The target is a SixA phosphatase family protein from Acetobacteraceae, or possibly one domain of it, and the binder is a 69-residue minibinder.

Target sequence: MSSTPPLRQLLLLRHAKATASDPGPAGDNNDHARDLAERGRHDASSMGRILRRQSLRPDMALVSSSRRTVRTWEMLGRFDDPQPAVLVSDRLYLAEPPELLSAIRDVPDTVQTLLVIGHNPGLHQLALQLAGEAAPSSLRAGLSTSTMVRLAVESGWAALGEATLAVLEQIRP

Starting binder sequence: MERYERRDDNGVLEITLDDDGNLYAIYRPRSSSSNDYIKFRRARVRRLDEDTFEEVADFLEELVRRLLR

Predicted complex (target, then binder):
């Protein structure tokens, strides 16, 4: 009978709903600076409350440098101490699965609960890749804004992806 | 409020201790993109003494070495 909780867990959170990209007068694209929409702020706050109620407190967060991902992190609110260390980096901005995986593999093994806040399609694709053929139908159907996937990690972070991970749940705000 | 800054070849470390005992640290690597940083908060800190500073600095510098290489 196996009921031992996983040694580590990975929380993949797609940023909350952002304002639409609206080309400026010169036709520029300011995607990095797009902020959360009102619904997005509400959803991110709701996700924060769910995480606290379920005692899913991250030890560390890796956050894409864009405003919408940083603001999603901020709207989650405060966790019980000790607060997680937070990396904000361009490395995660619109990153595809190989870059996301590389960043996660660099995380120290002392981290037990890792939160990653990023973007689709890369974040959803990474979740599917990690879950493998056993990915639940809910995950195959998509990963909407403000939705989190929780995956069991049986290894150290450097070995992540060498074996498939169990999907423990998919949490919507 | 106490504030300390250390600037070296690797980046800039800023540590602030507020009157409520909250220590805030942020490290901005010099050679990384302008958008990269690591931050950390610790509660119930009485003083920003040399031992506390070294512990926080060592912690953040190790994270930078691993995550922002």
């Amino acid at each position: 009978m196996s009921s031992t909780p996983p040694l580590r867990q990975l929380l993949l959170l797609r940023h909350a709903k952002a304002t639409a990209s609206d080309p400026g007068p010169a036709g520029d694209n300011n995607d990095h600076a797009r902020d959360l929409a009102e619904r997005g702020r509400h959803d991110a706050s709701s996700m924060g409350r769910i995480l606290r109620r379920q005692s899913l407190r991250p030890d560390m967060a890796l956050v894409s440098s864009s405003r919408r991902t940083v603001r999603t992190w901020e709207m989650l609110g405060r966790f019980d101490d000790p607060q997680p260390a937070v990396l904000v980096s361009d490395r995660l901005y619109l990153a595809e699965p190989p870059e996301l995986l590389s960043a996660i593999r660099d995380v120290p093994d002392t981290v037990q609960t890792l939160l990653v806040i990023g973007h689709n399609p890369g974040l959803h694709q990474l979740a599917l890749q990690l879950a493998g053929e056993a990915a639940p139908s809910s995950l195959r159907a998509g990963l909407s804004t403000s939705t989190m996937v929780r995956l069991a990690v049986e290894s150290g972070w450097a070995a992540l992806g060498e074996a498939t991970l169990a999907v423990l749940e998919q949490i919507r705000p | 409020m106490e504030r300390y800054e250390r600037r070296d070849d690797n980046g800039v470390l800023e540590i602030t201790l507020d009157d409520d005992g909250n220590l805030y640290a942020i490290y901005r690597p010099r050679s990384s993109s302008s958008n990269d940083y690591i931050k950390f908060r610790r509660a119930r800190v009485r003083r920003l003494d040399e031992d506390t500073f070294e512990e926080v600095a060592d912690f953040l510098e190790e994270l930078v070495r691993r995550l922002l290489r």

The site centers on the target's strand from Ala85 to Ser89. The binder's fourth strand pairs with it through backbone hydrogen bonds, and the preceding loop meets target Ser89 and Asp90. Alongside, the binder's helix covers a largely nonpolar patch formed by target Met60, Leu87, Val107 and Pro108, with Asp106 at its rim. Every structure and every effect on binding described here is computed, not measured.

If Ile38Lys + Arg66Ile is applied to the starting binder, predicted binding drops sharply. Binder Ile38 normally rests against target Leu87, while binder Arg66 hydrogen-bonds to the backbone of target Asp106 and Val107. The mutant cannot be placed reliably on the target. A charge beside a leucine and the loss of a hydrogen-bond donor are both plausible causes.

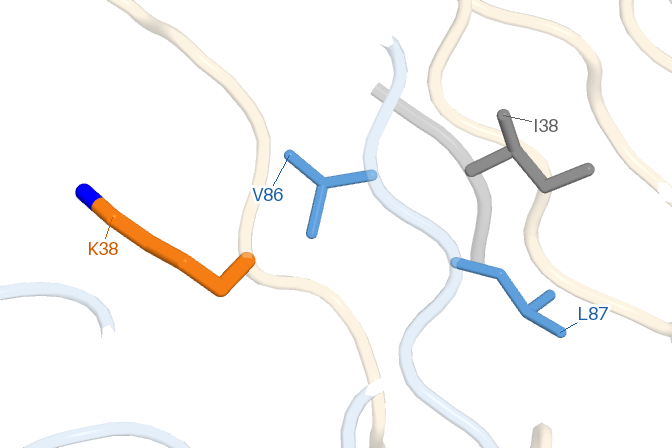
Ile38Lys, laid onto the earlier design's pose near target Val86 and Leu87, with the old side chain gray, the new one orange and the target's residues blue. Only one of the repeated predictions is pictured each time, with dashes for its possible hydrogen bonds; only those that persist from model to model count as bonds in the text.

With Asp36Leu + Ile38Met, the binder is predicted to hold the target far less tightly. Binder Asp36 hydrogen-bonds to target Ser89 and the backbone of Asp90, which a leucine side chain cannot do. Methionine keeps position 38 nonpolar but is longer and more flexible. No dependable complex emerges to show which change matters more.

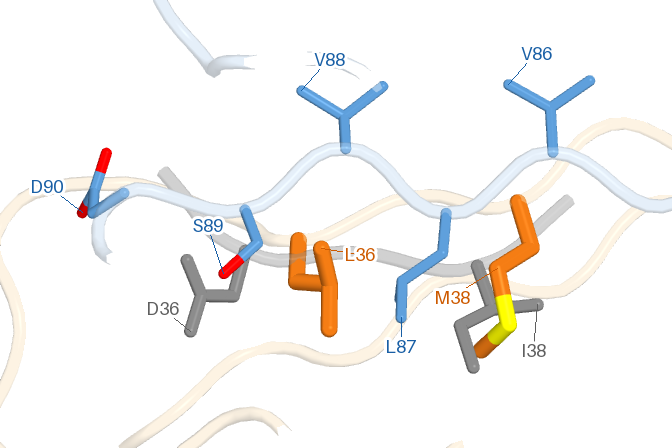
Asp36Leu + Ile38Met beside target residues Val86 through Asp90.

The computed consequence of Ile38Asn + Arg69Lys is greatly weakened binding. Asparagine brings a polar amide to where isoleucine meets target Leu87, whereas lysine could in principle keep binder Arg69's salt bridge to target Asp106. That makes position 38 the likelier cause, although the mutant's placement is too uncertain to check.

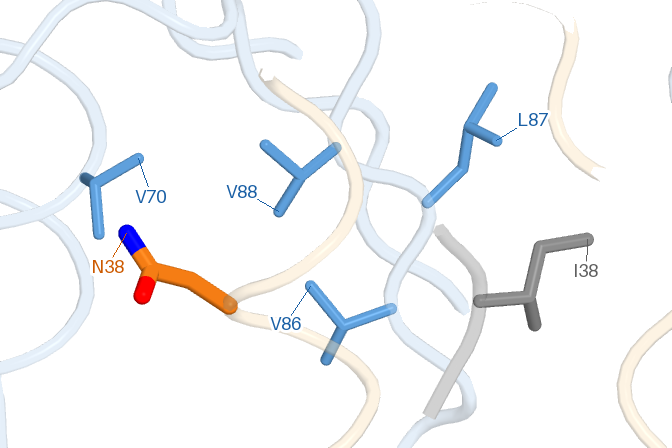
Ile38Asn, laid onto the earlier design's pose near target Val70, Val86, Leu87 and Val88.

If Tyr37Phe + Ala43Leu is engineered into this binder, the target is expected to find it a much looser partner. Binder Tyr37 pairs its backbone with target Val88 and leans against that residue, and binder Ala43 just grazes target Asp81. The mutant has no well-defined binding mode. Removing the hydroxyl may hurt, as may bringing a bulky nonpolar group toward a carboxylate.

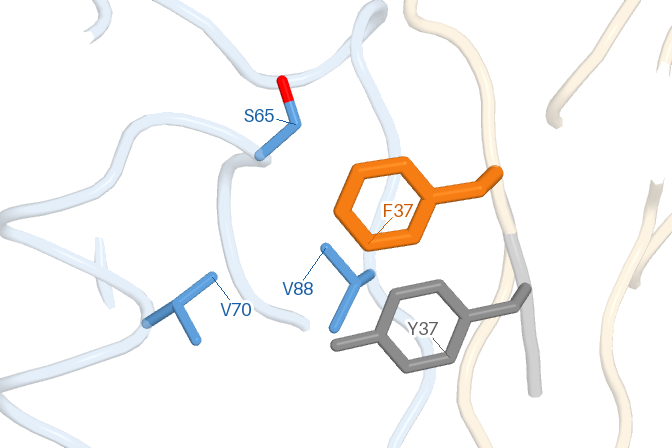
Tyr37Phe with target Ser65, Val70 and Val88.

If Lys39Ile + Ala43Ser is applied, predicted binding goes up. Binder Ile39 keeps the backbone hydrogen bond to target Val86, though not the lysine's packing against it, and its branched side chain generally suits a strand. Binder Ser43 turns a glancing contact with target Asp81 into a hydrogen bond. Either change could supply the gain, and both are carried forward as this mutant replaces the starting binder as the current lead.

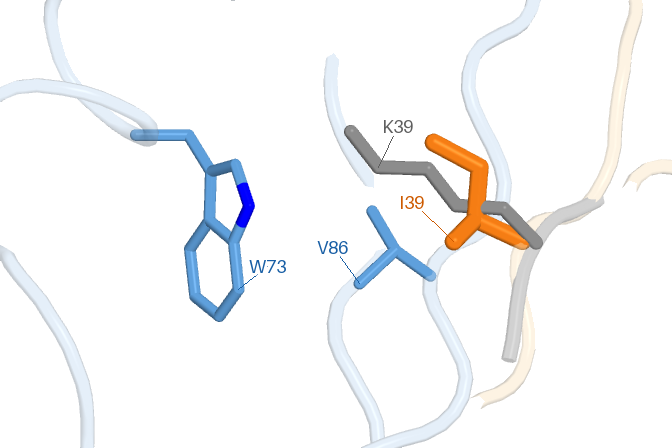
Lys39Ile with target Trp73 and Val86.

With Tyr37Leu + Phe59Met, the modelled binder grips much less tightly than the current lead. Two aromatic rings disappear together, one from the strand at target Val88 and one from the helix at target Ala85. Smaller side chains may fill these spaces poorly, but there is no trustworthy structure to confirm it.

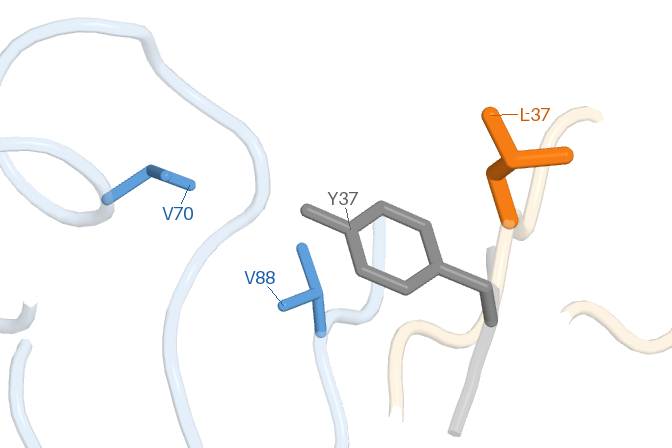
Tyr37Leu with target Val70 and Val88.

The predicted consequence of Asp20Arg + Val64Ala is strengthened binding. Neither binder position, one in a loop and one in the helix, touches the target consistently before or after, so contacts do not explain the result. An effect on overall charge or on the binder's own fold is possible. Both changes join the current lead.

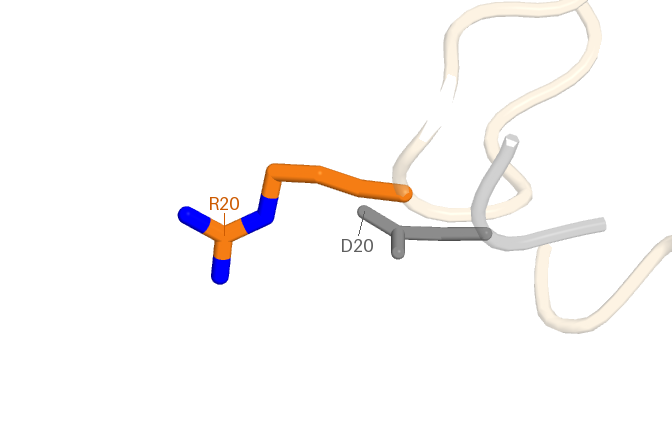
Asp20Arg, with no target residue close enough to be drawn.

If Arg41Lys + Phe59Arg is engineered in, the target is expected to find the binder an essentially unchanged partner. Binder Arg41 lies against target Gln83 and the like-charged Arg78, while lysine only brushes Gln83. Binder Arg59 keeps little of the phenylalanine's contact with target Ala85. Reduced repulsion may offset the lost packing, or these contacts may simply matter little. Neither change is kept.

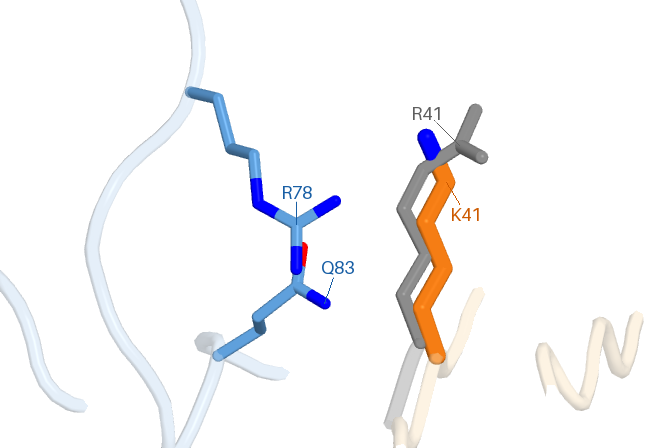
Arg41Lys with target Arg78 and Gln83.

If Tyr4Arg + Tyr37Arg is applied, computed binding rises. Binder position 4 has no stable contact with the target either way, and Arg37 retains the tyrosine's backbone hydrogen bond and packing with target Val88. Nearby, binder Asn35 gains a backbone hydrogen bond to target Asp90 as binder Ser33 lets go of it. The loop's shift or the added positive charge might help, but neither change can be credited alone. Both enter the current lead.

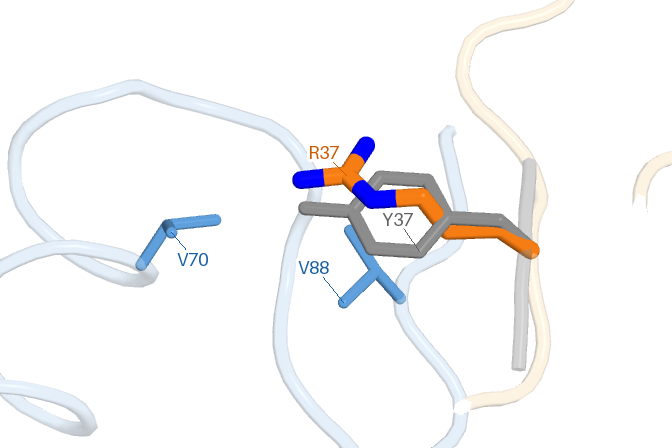
Tyr37Arg with target Val70 and Val88.

With Arg44Ala + Arg66Tyr, the binder is predicted to bind less tightly. Binder position 44 makes no lasting target contact. Tyrosine at 66 still sits against target Pro108 but loses the arginine's hydrogen bonds to the backbone of Asp106 and Val107, and binder Ile38 comes away from target Leu87. This suggests that packing alone is not enough at position 66.

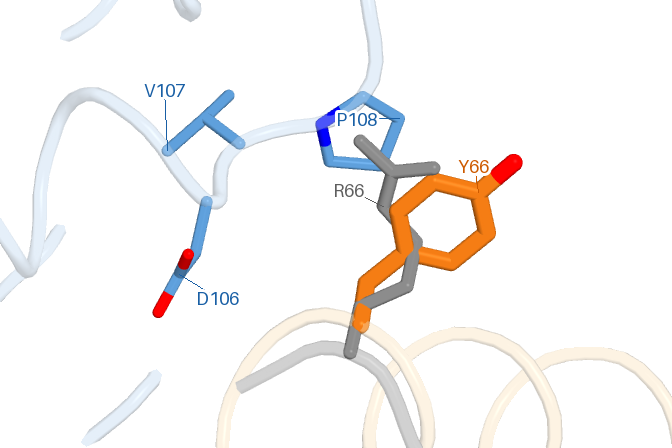
Arg66Tyr with target Asp106, Val107 and Pro108.

The modelled consequence of Arg37Gln + Arg41Tyr is much weaker binding. Binder Gln37 preserves the pairing and packing with target Val88, and Tyr41 settles against target Gln83, which the current lead's Arg41 only skims. These contacts do not account for the drop, though the loss of two positive charges might.

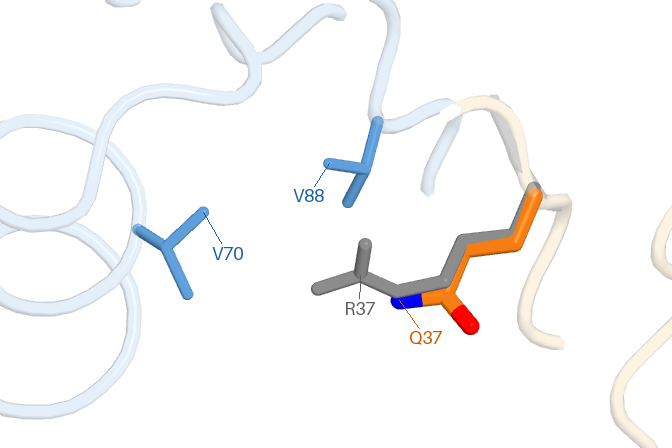
Arg37Gln with target Val70 and Val88.

If Asp36Met + Arg66Pro is built into the current lead, the target is predicted to find it a far looser partner. Methionine cannot reproduce the aspartate's hydrogen bonds at target Ser89 and Asp90. Proline has no donor for the target backbone at Asp106 and Val107, and it may also distort the binder's helix. No convincing bound arrangement is found.

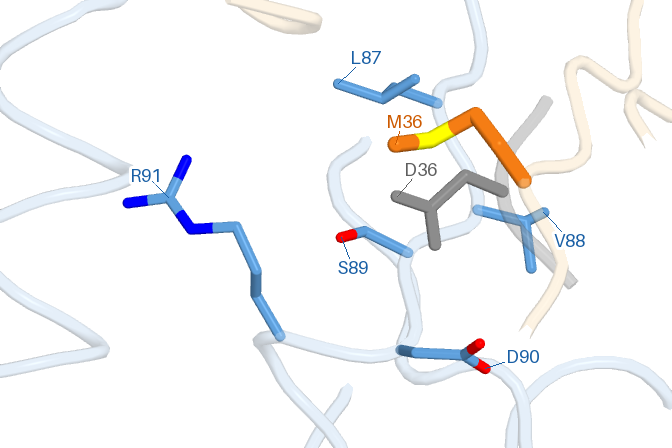
Asp36Met beside target residues Leu87 through Arg91.

If Phe40Val + Arg41Pro is applied, binding is expected to fall steeply. In the current lead, binder Phe40 and Phe59 both press on target Ala85. Valine hardly reaches it, and the Phe59 contact vanishes too. Binder Pro41 does meet target Gln83, but proline lacks a backbone NH and fits strands poorly, so it may unsettle the pairing strand.

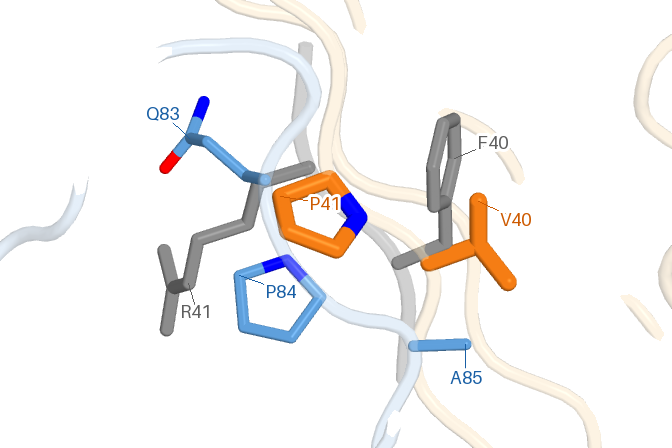
Phe40Val + Arg41Pro with target Gln83, Pro84 and Ala85.

With Leu63Met + Leu67Phe, the binder's computed hold on the target is far weaker. Binder Met63 keeps target Met60 but loses Pro108. Binder Phe67 covers the same residues as the leucine, yet its backbone hydrogen bond to target Arg91 is gone. Binder Arg66 also loses its bond to target Val107, and Phe40 leaves target Ala85, although Arg41 gains packing on target Gln83. The helix seems to need a particular shape here as well as nonpolar character.

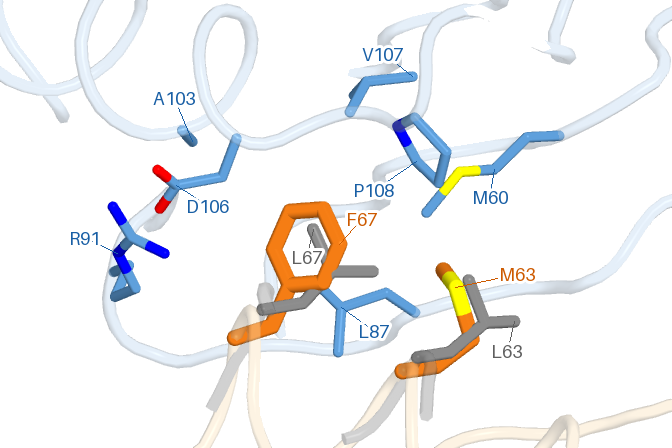
Leu63Met + Leu67Phe with target Met60, Leu87, Arg91, Ala103, Asp106, Val107 and Pro108.

The predicted consequence of Arg41His + Arg66Phe is weakened binding. Binder His41 hydrogen-bonds to target Arg78 and rests on Gln83, but Phe66, like the earlier tyrosine, keeps only the contact with target Pro108. Binder Ile38 and Phe40 lose their packing, and Ser33 regains a hydrogen bond to target Asp90 while the Asn35 backbone loses one. The gains apparently do not repay the losses.

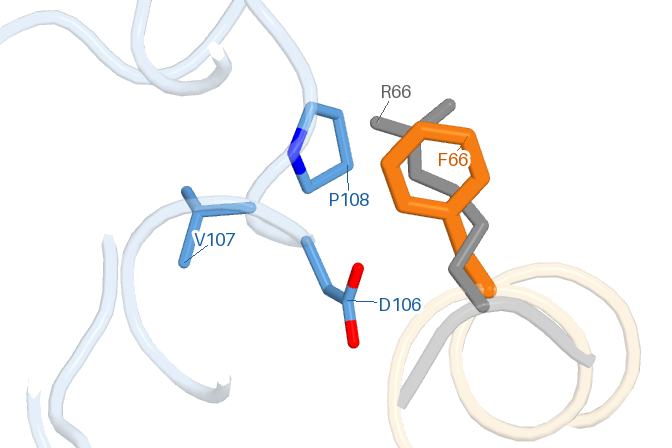
Arg66Phe with target Asp106, Val107 and Pro108.

If Arg37Leu + Phe40Tyr is engineered in, the target is expected to find the binder a looser partner. Binder Leu37 still pairs with and touches target Val88, Tyr40 still meets target Ala85, and Arg41 gains packing on target Gln83. At target Asp90, binder Ser33 returns and the Asn35 backbone bond disappears, reversing the shift seen when Arg37 arrives. That hints at a role for the arginine, though the new hydroxyl at 40 could also carry a cost.

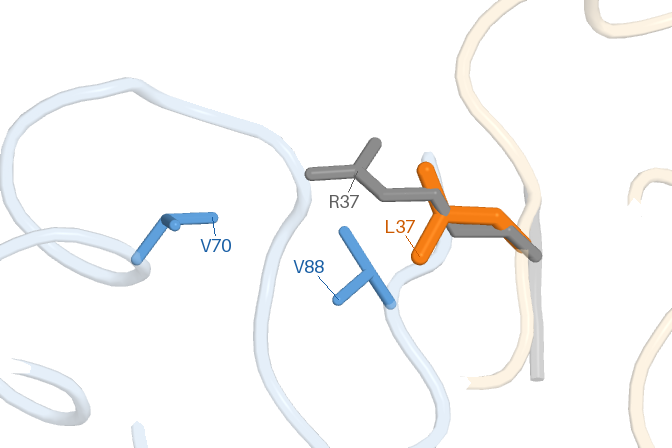
Arg37Leu with target Val70 and Val88.

The best design overall carries Tyr4Arg + Asp20Arg + Tyr37Arg + Lys39Ile + Ala43Ser + Val64Ala. It is predicted to bind far better than the starting binder, and its interface is modelled with confidence.

Final binder sequence: MERRERRDDNGVLEITLDDRGNLYAIYRPRSSSSNDRIIFRRSRVRRLDEDTFEEVADFLEELARRLLR

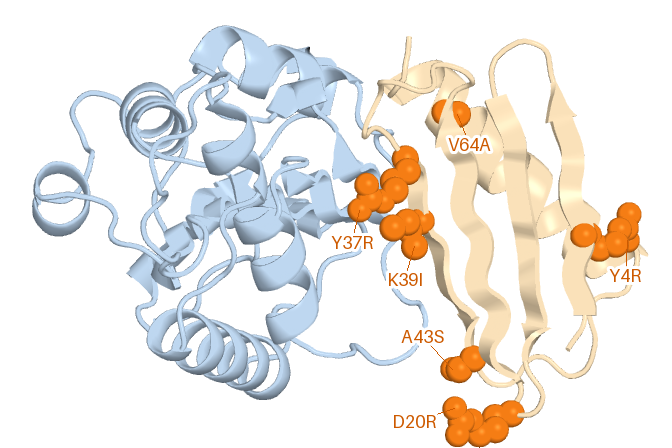
The whole final complex, with the target pale blue, the binder pale orange and the side chains that differ from the start as orange spheres.

The predictions favor a binder that pairs its backbone at positions 37 and 39 with target Val88 and Val86, with Ile38 against target Leu87 and Phe40 against target Ala85. On the helix, they favor leucines at 63 and 67 over the patch around target Met60. Polar anchors surround this core: binder Asn35 and Asp36 at target Ser89 and Asp90, a small hydroxyl at 43 for target Asp81, Arg66 for the target backbone at Asp106 and Val107, and Arg69 for a salt bridge to Asp106. Added arginines, at 37 and away from the interface, accompany predicted gains, while positions 41 and 59 tolerate at least one joint replacement.

Because the changes come in pairs, each single-position preference is an inference. With that caution, the predictions argue against polar residues at 38, nonpolar ones at 36, replacing the arginines at 37 and 66, reshaping the two helix leucines, and putting proline in the pairing strand or the helix.